# Mutating a nanobody against a DUF2442 domain-containing protein

The target was a DUF2442 domain-containing protein from Bacillota: MNRRYLTSVTPLPDHVLQVDFVSGSQLLLDMKPYLDKIRFRPLADTRIWNSAVTNGIFVRFGDVELSHDEILSMAEQEH

The starting nanobody, numbered sequentially along its chain, was: DVQLQASGGGSVQAGGSLRLSCVASQNIDKLIAMGWYRQVPGSQRERVALILKSSIIIAGSVEGRFTISRDNAKNSIYLQMNNLKPEDSAVYYCRAFLSGSYWGQGTQVTVSS

Computed backbone of the complex, before any changes:
């Protein structure tokens, strides 16, 4: 799969992830509710959180991966 | 949907001060963030300041001169701009983040040397 969705990601304070899409859109994703999940618990460590990078397809924080579909799903869960 | 109304722009001499205000149509403590962006003709909007629930982000070019604050009771954020420089001249926009983002109308700031 060679499709790129993201141009960049930026870990902000308060476990807010800034996500920039190739479309030019920008999303701020509140990751704090997910830190209690076993998969995302390592993000509570600020060194891991601040290691966020993207290859344009998904986001990686050390060994933790966050897919494009998961980003969109998390954004839709805001109420 | 969040409606935003920005105000407080104007003309000042270098070294002067201005305070921008932005009023939101809904309760701002439910938002992920609010902030201020600015744009000069021919350029993209750049982030000046962002206020999160417990943290603040300030652009390096204005650090020490600009301060962002929030008043939940008035559903408002503010940008206090001190020691203004000609390079601060721009249209300033308020922005709010929920599941998407929303822009207010711009307010012009003009700083003469």
């Amino acid at each position: 799969m060679n499709r790129r969705y993201l141009t960049s990601v930026t870990p902000l304070p308060d476990h807010v992830l800034q996500v920039d899409f190739v479309s030019g859109s920008q999303l701020l994703l509140d990751m704090k509710p997910y830190l209690d999940k076993i998969r995302f618990r390592p993000l509570a460590d600020t060194r891991i959180w601040n290691s966020a990078v993207t290859n344009g397809i998904f986001v990686r924080f050390g060994d933790v991966e966050l897919s494009h579909d998961e980003i969109l799903s998390m954004a839709e869960q805001e109420h | 949907d969040v409606q935003l109304q920005a105000s407080g722009g104007g003309s000042v001499q270098a070294g002067g001060s201005l305070r921008l205000s932005c009023v939101a149509s809904q309760n701002i403590d439910k938002l992920i963030a609010m902030g201020w962006y600015r744009q000069v003709p021919g350029s993209q909007r750049e982030r000046v300041a962002l206020i999160l629930k417990s943290s603040i982000i300030i652009a390096g070019s204005v650090e020490g001169r600009f301060t962002i604050s929030r008043d939940n009771a008035k559903n408002s954020i503010y940008l206090q701009m001190n020691n203004l420089k000609p390079e601060d001249s721009a249209v300033y926009y308020c922005r709010a983040f929920l599941s998407g983002s929303y822009w207010g109308q711009g307010t012009q700031v003009t700083v003469s040397s």

All structures and binding effects described here came from computation, not from experiment.

## 1. Leu52 to Arg and Leu98 to Ile

In the starting nanobody, CDR2 residue Leu52 rested against target Pro13, while CDR3 residue Leu98 only grazed target Leu28 and Glu78. With both mutated, the modelled interaction became much weaker, and the starting design remained the parent. The variant had no reliable placement on the target, and the effects of the two mutations could not be separated.

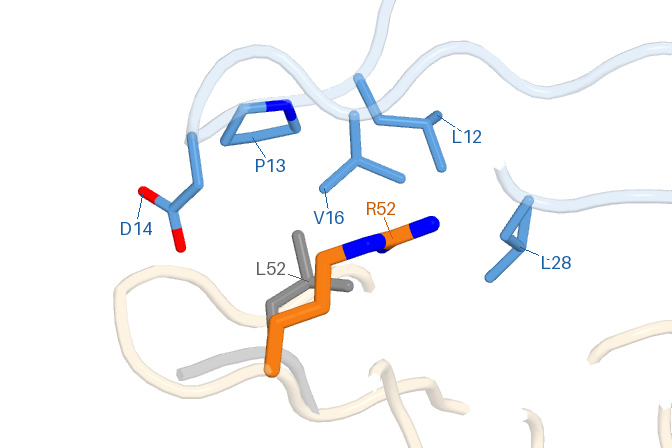
Leu52 to Arg overlaid on the parent's pose, with the old side chain gray, the new one orange and target residues, including Pro13 and Asp14, blue. Dashes in these pictures mark polar contacts in a single prediction; only those that persist from model to model count as bonds in the text.

## 2. Ser99 to Thr

Ser99, in CDR3, lightly touched target Leu27 and the helical residues Ala75 and Glu78. The calculation was essentially indifferent to threonine, so serine stayed. The same faint contacts persisted, suggesting that the added methyl group had room but little to do.

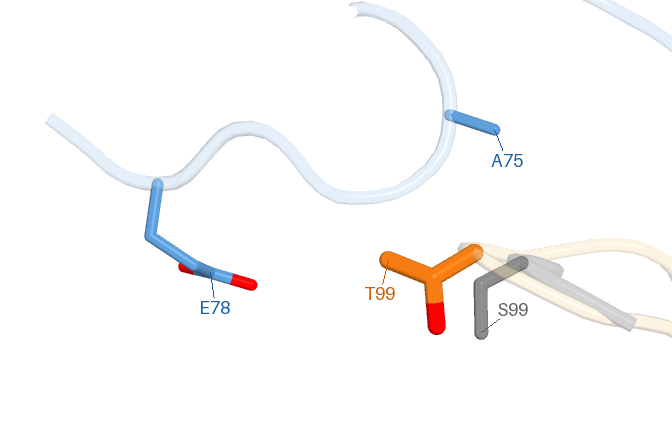
Ser99 to Thr beside target Ala75 and Glu78.

## 3. Ile57 to Tyr and Ser99 to Glu

Ile57 of CDR2 packed against target strand residues Leu12 and Pro13, and the binder's Ser99 brushed target Glu78. This double mutation was strongly disfavored by the calculation and was dropped. No dependable complex emerged. Tyrosine may have crowded the strand, or glutamate may have repelled Glu78, but neither was tested alone.

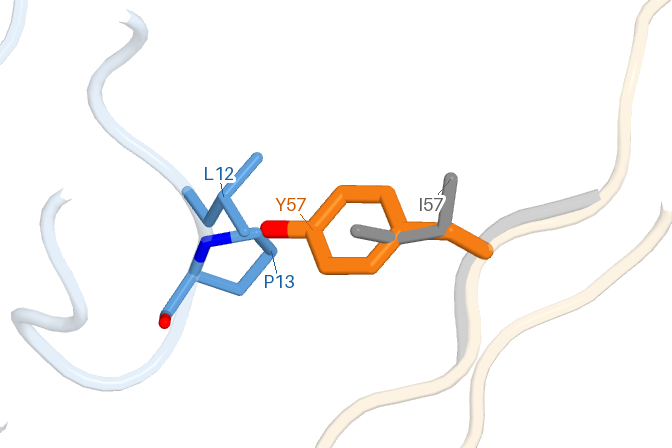
Ile57 to Tyr, superimposed on the parent's pose, with target Leu12 and Pro13.

## 4. Leu52 to Glu

The binder's Leu52, which lay against target Pro13, was now mutated alone. The modelled interaction weakened sharply, and leucine was retained. The variant could not be placed with confidence. A proline ring offers a nonpolar surface, which probably could not compensate a carboxylate for the water it would lose there.

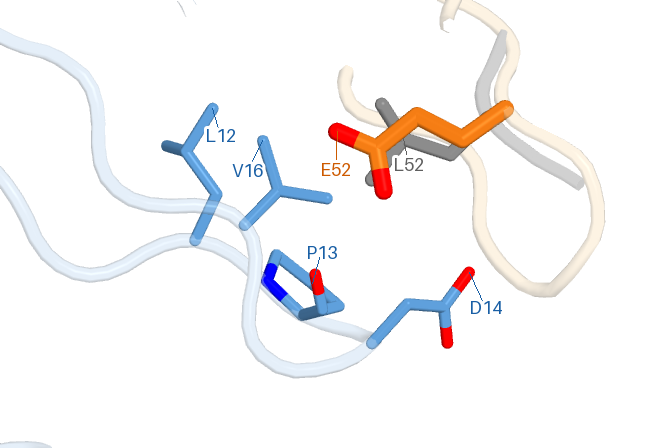
Leu52 to Glu on the parent's pose, near target Leu12, Pro13, Asp14 and Val16.

## 5. Lys30 to Arg and Leu98 to Lys

Lys30 in CDR1 had no consistent contact with the target, and the binder's Leu98 skimmed target Leu28 and Glu78. The calculation favored this variant, which became the parent. Arg30 just reached target His79, while Lys98 remained in marginal contact with Leu28. Such slight contacts did not explain the gain. Extra positive charge near the acidic Glu78 might have helped, although neither mutation could be credited individually.

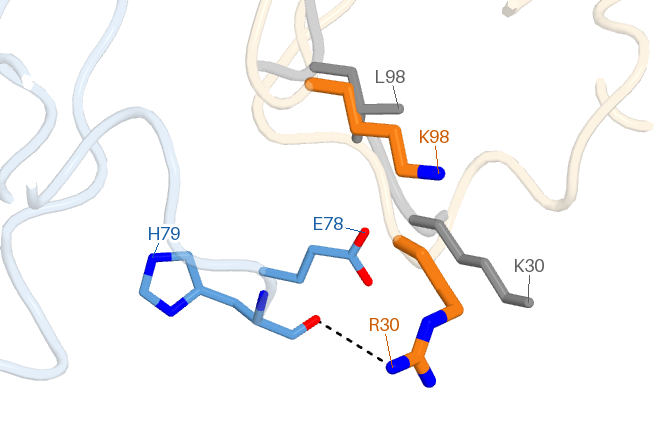
Lys30 to Arg and Leu98 to Lys, with target Glu78 and His79.

## 6. Arg30 to Tyr

The binder's new Arg30 made only glancing contact with target His79. Tyrosine left the modelled interaction about the same, and arginine was kept. The ring touched His79 just as lightly, so a positive charge at position 30 seemed unnecessary.

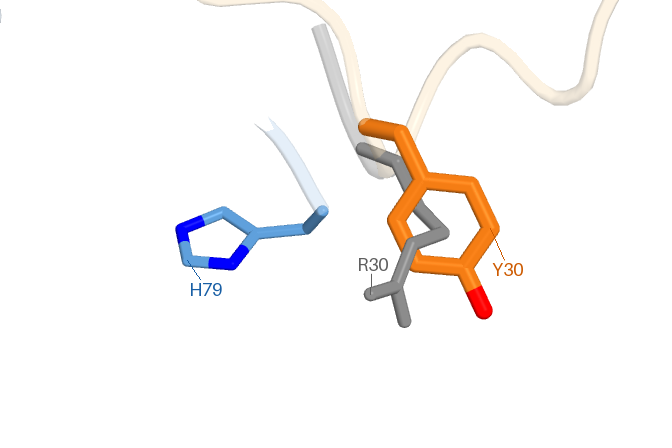
Arg30 to Tyr next to target His79.

## 7. Phe97 to Leu

Phe97 in CDR3 sat against Leu28 on a target strand. Leucine was heavily disfavored by the calculation and was not adopted. No trustworthy pose remained to inspect. Although both side chains are hydrophobic, the branched leucine may have fitted this surface less well than a broad, flat ring.

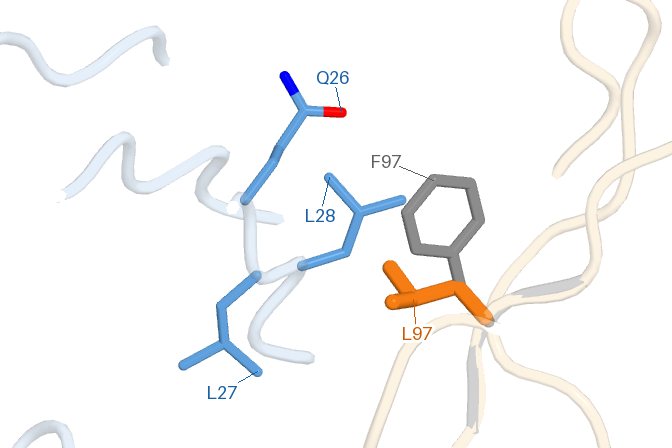
Phe97 to Leu laid over the parent's pose, alongside target Gln26, Leu27 and Leu28.

## 8. Leu52 to Tyr and Lys53 to Met

In CDR2, Leu52 covered target Pro13 and Lys53 barely reached target Asp14. Mutating both made the modelled interaction far weaker, and the parent stood.

The nanobody adopted a different pose. Tyr52 packed against target Tyr5, His68 and Leu72 and hydrogen-bonded to the backbone and side chain of His68, while Met53 met target Tyr5, Phe21, Val22 and Ser23. The pair had probably spoiled the original fit, and the new contacts did not make up for it.

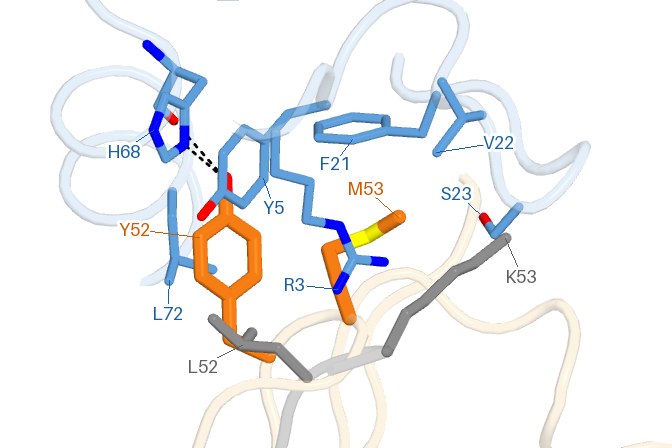
Leu52 to Tyr and Lys53 to Met, with the parent overlaid on the variant's pose, among target residues including Tyr5, Phe21 and His68.

## 9. Arg95 to Gln

Arg95 of CDR3 formed a hydrogen bond with target Gln26. The modelled interaction hardly changed with glutamine, and the parent was retained. Gln95 merely grazed Gln26, which implied that the lost bond had contributed little, as often happens when water can take a partner's place.

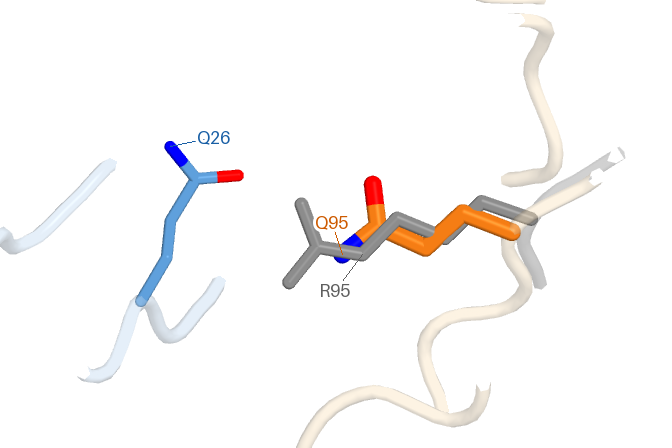
Arg95 to Gln with target Gln26.

## 10. Arg30 to Gly and Leu52 to Phe

The binder's Arg30 brushed target His79, and its Leu52 packed against target Pro13. The calculation strongly disfavored the combination, which was discarded. It gave no convincing pose. Given the earlier sensitivity of position 52, the bulkier ring was a plausible cause, but glycine could also have loosened CDR1.

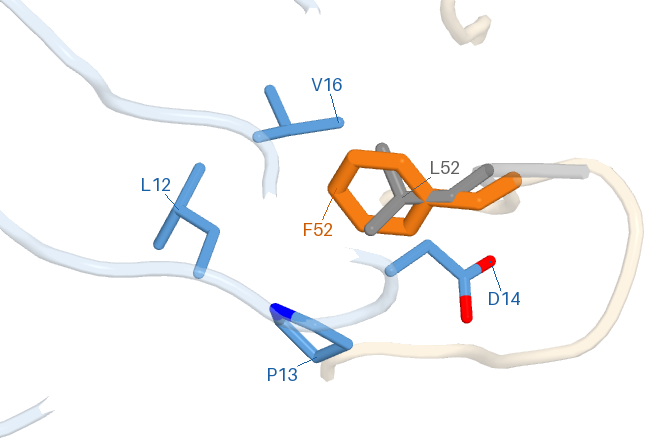
Leu52 to Phe near target Leu12, Pro13, Asp14 and Val16.

## 11. Leu52 to Arg

Arginine again replaced the binder's Leu52, the partner of target Pro13, this time with no accompanying mutation. A much weaker modelled interaction resulted, so leucine stayed. Once more, no reliable pose was found. Since both charges had now fared poorly, the position appeared to need a nonpolar side chain, despite the nearby acidic Asp14 of the target.

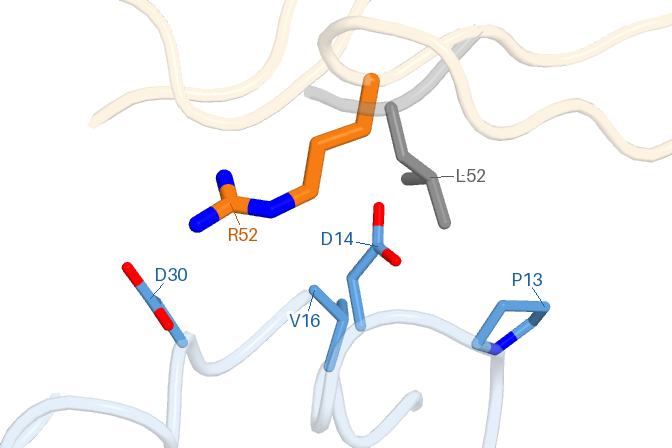
Leu52 to Arg placed on the parent's pose, with target Pro13, Asp14, Val16 and Asp30.

## 12. Ile56 to Thr

Ile56 lay between two contacting residues of CDR2 but had no steady target contact itself. Threonine was neither favored nor disfavored by the calculation and was not carried forward. It made no lasting contact either, which probably explained the tolerance.

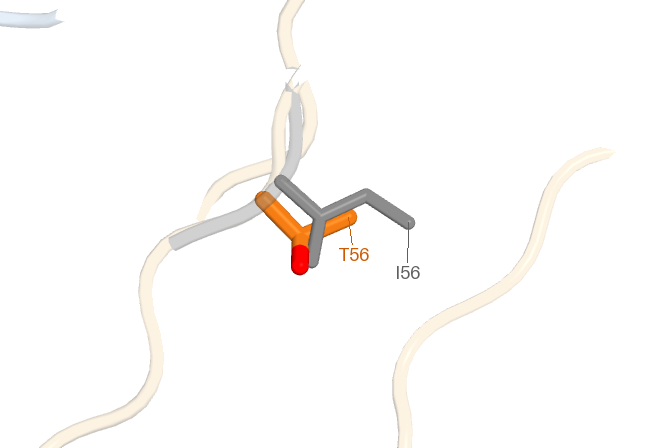
Ile56 to Thr, with no target residue near enough to draw.

## 13. Ser54 to Asn

Ser54 in CDR2 hydrogen-bonded to target Asp14 through both its backbone and its hydroxyl. With asparagine the modelled interaction was far weaker, and the mutation was rejected. The variant's placement was uncertain. Serine is short enough for its hydroxyl and backbone to engage the same residue, a geometry that the longer amide probably could not reproduce.

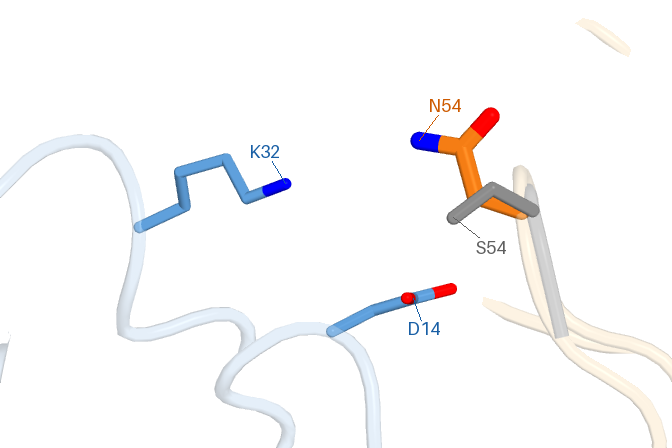
Ser54 to Asn superimposed on the parent's pose, with target Asp14 and Lys32.

## 14. Gly100 to Leu

Gly100 of CDR3 made no persistent contact with the target. The modelled interaction grew stronger with leucine, and this variant became the parent. Leu100 had no steady contact either, but its neighbor Ser99 now packed against target Glu78 and hydrogen-bonded to it. The benefit was therefore probably indirect: leucine allows fewer backbone conformations than glycine and may have settled the loop against the target.

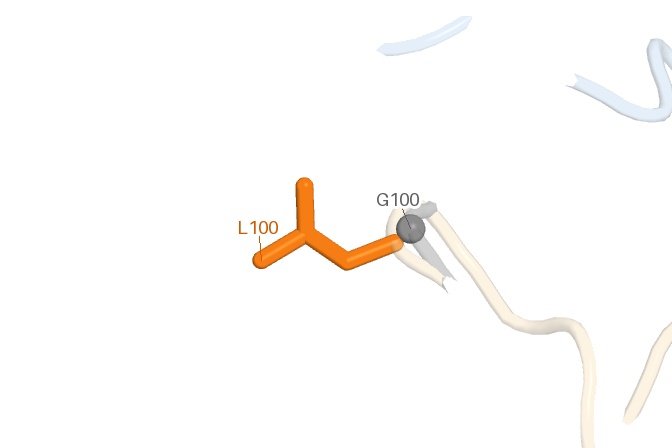
Gly100 to Leu, with no target residue within drawing distance.

## 15. Ser55 to Tyr

Ser55 in CDR2 lay against target Pro13 and hydrogen-bonded to target Asp14 through backbone and side chain. The calculation disfavored tyrosine, and serine was kept. Tyr55 packed against Pro13 and Asp14 without those bonds. The binder also lost hydrogen bonds from Ser54 to target Asp14 and from Ser99 to target Glu78, along with the packing of Ile57 on Pro13. The large ring seemed to have disturbed the interface well beyond its own position.

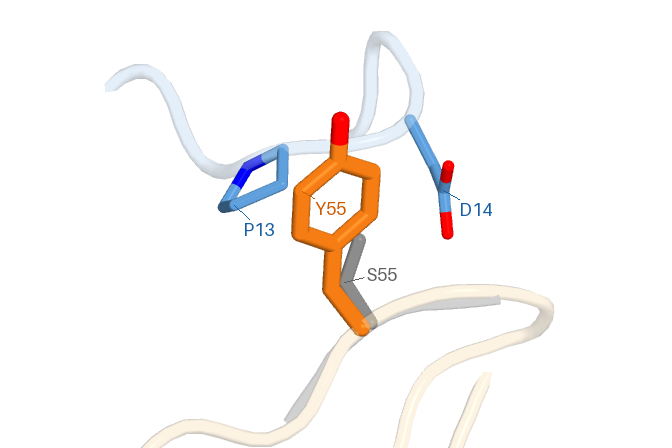
Ser55 to Tyr beside target Pro13 and Asp14.

## 16. Ser99 to Gly

The parent's Ser99 touched target Glu78 and formed a hydrogen bond with it. Removing the side chain made little difference to the modelled interaction, so the parent was unchanged. Gly99 instead formed a backbone-to-backbone hydrogen bond with target Leu28, and the binder's Phe97 gained packing against target Gln26. These contacts may have offset the loss at Glu78.

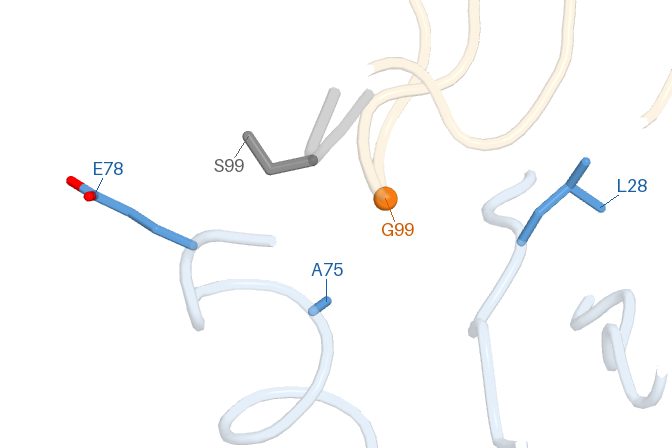
Ser99 to Gly with target Leu28, Ala75 and Glu78.

## 17. Phe97 to Asp

The ring of the binder's Phe97 rested on target Leu28. Aspartate weakened the modelled interaction and was not kept.

Asp97 still touched Leu28. The binder's Leu50 gained packing on that residue while its Ile32 lost it; Arg95 gained a hydrogen bond to the backbone of target Gln26, and Ser99 let go of target Glu78. Losing the ring probably hurt here, as with leucine, but the contacts did not explain why a charged replacement was less damaging than a hydrophobic one.

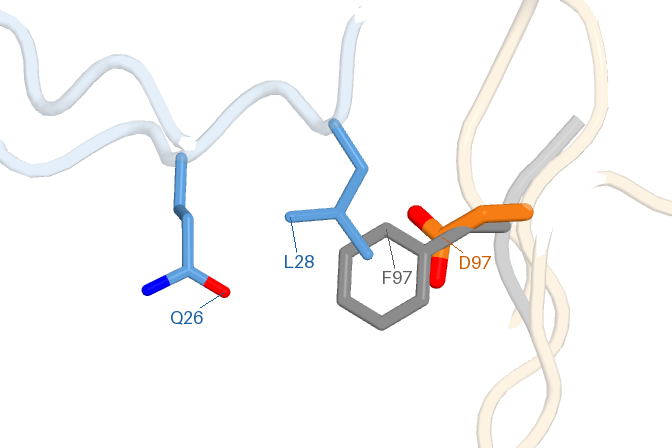
Phe97 to Asp near target Gln26 and Leu28.

## 18. Ile32 to Ser

Ile32 of CDR1 nestled against target Val16, Leu28 and Asp30. Serine was strongly disfavored by the calculation, leaving the parent in place. No credible pose was obtained. A small polar side chain presumably could not cover the hydrophobic patch formed by Val16 and Leu28.

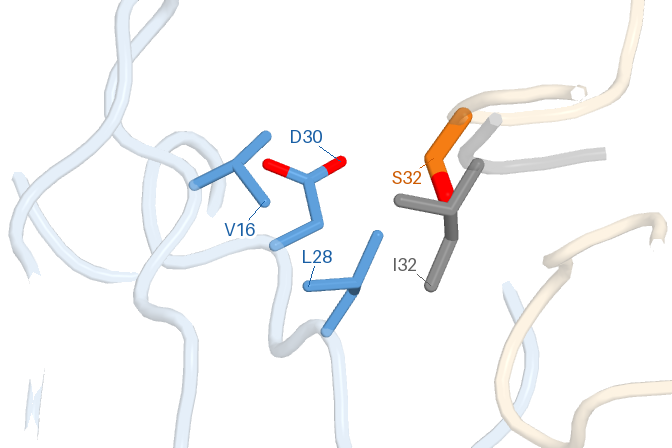
Ile32 to Ser with target Val16, Leu28 and Asp30.

## 19. Ser101 to Gly

Ser101 in CDR3 had no stable contact with the target. With glycine the modelled interaction became stronger, and the mutation was carried forward.

Gly101 formed a backbone-to-backbone hydrogen bond with target Gln26, against which the binder's Phe97 now packed. The binder's Ser99 also bonded to the backbone of target Leu28 through both its own backbone and its hydroxyl. Glycine's flexibility probably let CDR3 lie along the target strand, much as neighboring strands pair in a sheet.

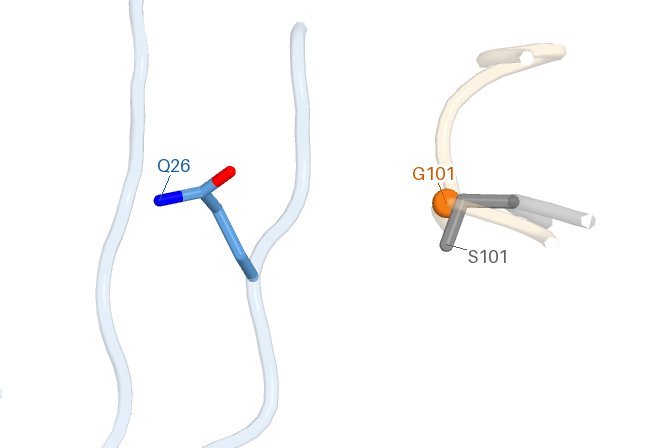
Ser101 to Gly beside target Gln26.

## The resulting design and what the target wanted

Variant 19 was the best design overall: DVQLQASGGGSVQAGGSLRLSCVASQNIDRLIAMGWYRQVPGSQRERVALILKSSIIIAGSVEGRFTISRDNAKNSIYLQMNNLKPEDSAVYYCRAFKSLGYWGQGTQVTVSS

It combined Lys30 to Arg, Leu98 to Lys, Gly100 to Leu and Ser101 to Gly. Its modelled interaction was far stronger than that of the starting nanobody, and its interface was predicted with confidence.

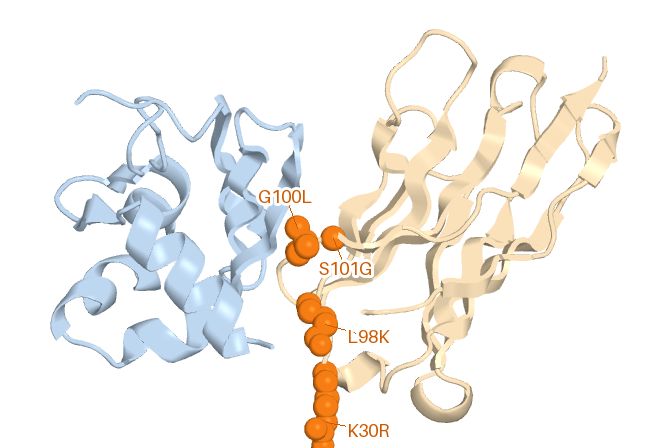
The whole final complex, with the target pale blue, the binder pale orange and side chains that differ from the start as orange spheres.

The predictions favored preserving the binder's nonpolar contacts: Leu52 on target Pro13, Ile32 on target Val16 and Leu28, and the aromatic Phe97 on target Gln26 and Leu28. They also favored small hydroxyl side chains at binder positions 54 and 55, where serines held target Asp14. The binder's Ile57 packed against target Leu12 and Pro13 but was never mutated alone, and its framework Arg47, hydrogen-bonded to target Gln18, was never varied. Binder positions 30, 56, 95 and 99 tolerated the single mutations tried.

The predicted gains came from positions that initially had little or no contact. In the final CDR3, Lys98 packed against target His79 and Leu100 against target Leu27, while Ser99 and Gly101 paired with the target's backbone. The calculations thus favored a CDR3 shaped to follow the target strand from Gln26 to Leu28. They argued against charge, and possibly aromatic bulk, at binder position 52, larger side chains at 54 and 55, a small polar residue at 32, and loss of the ring at 97.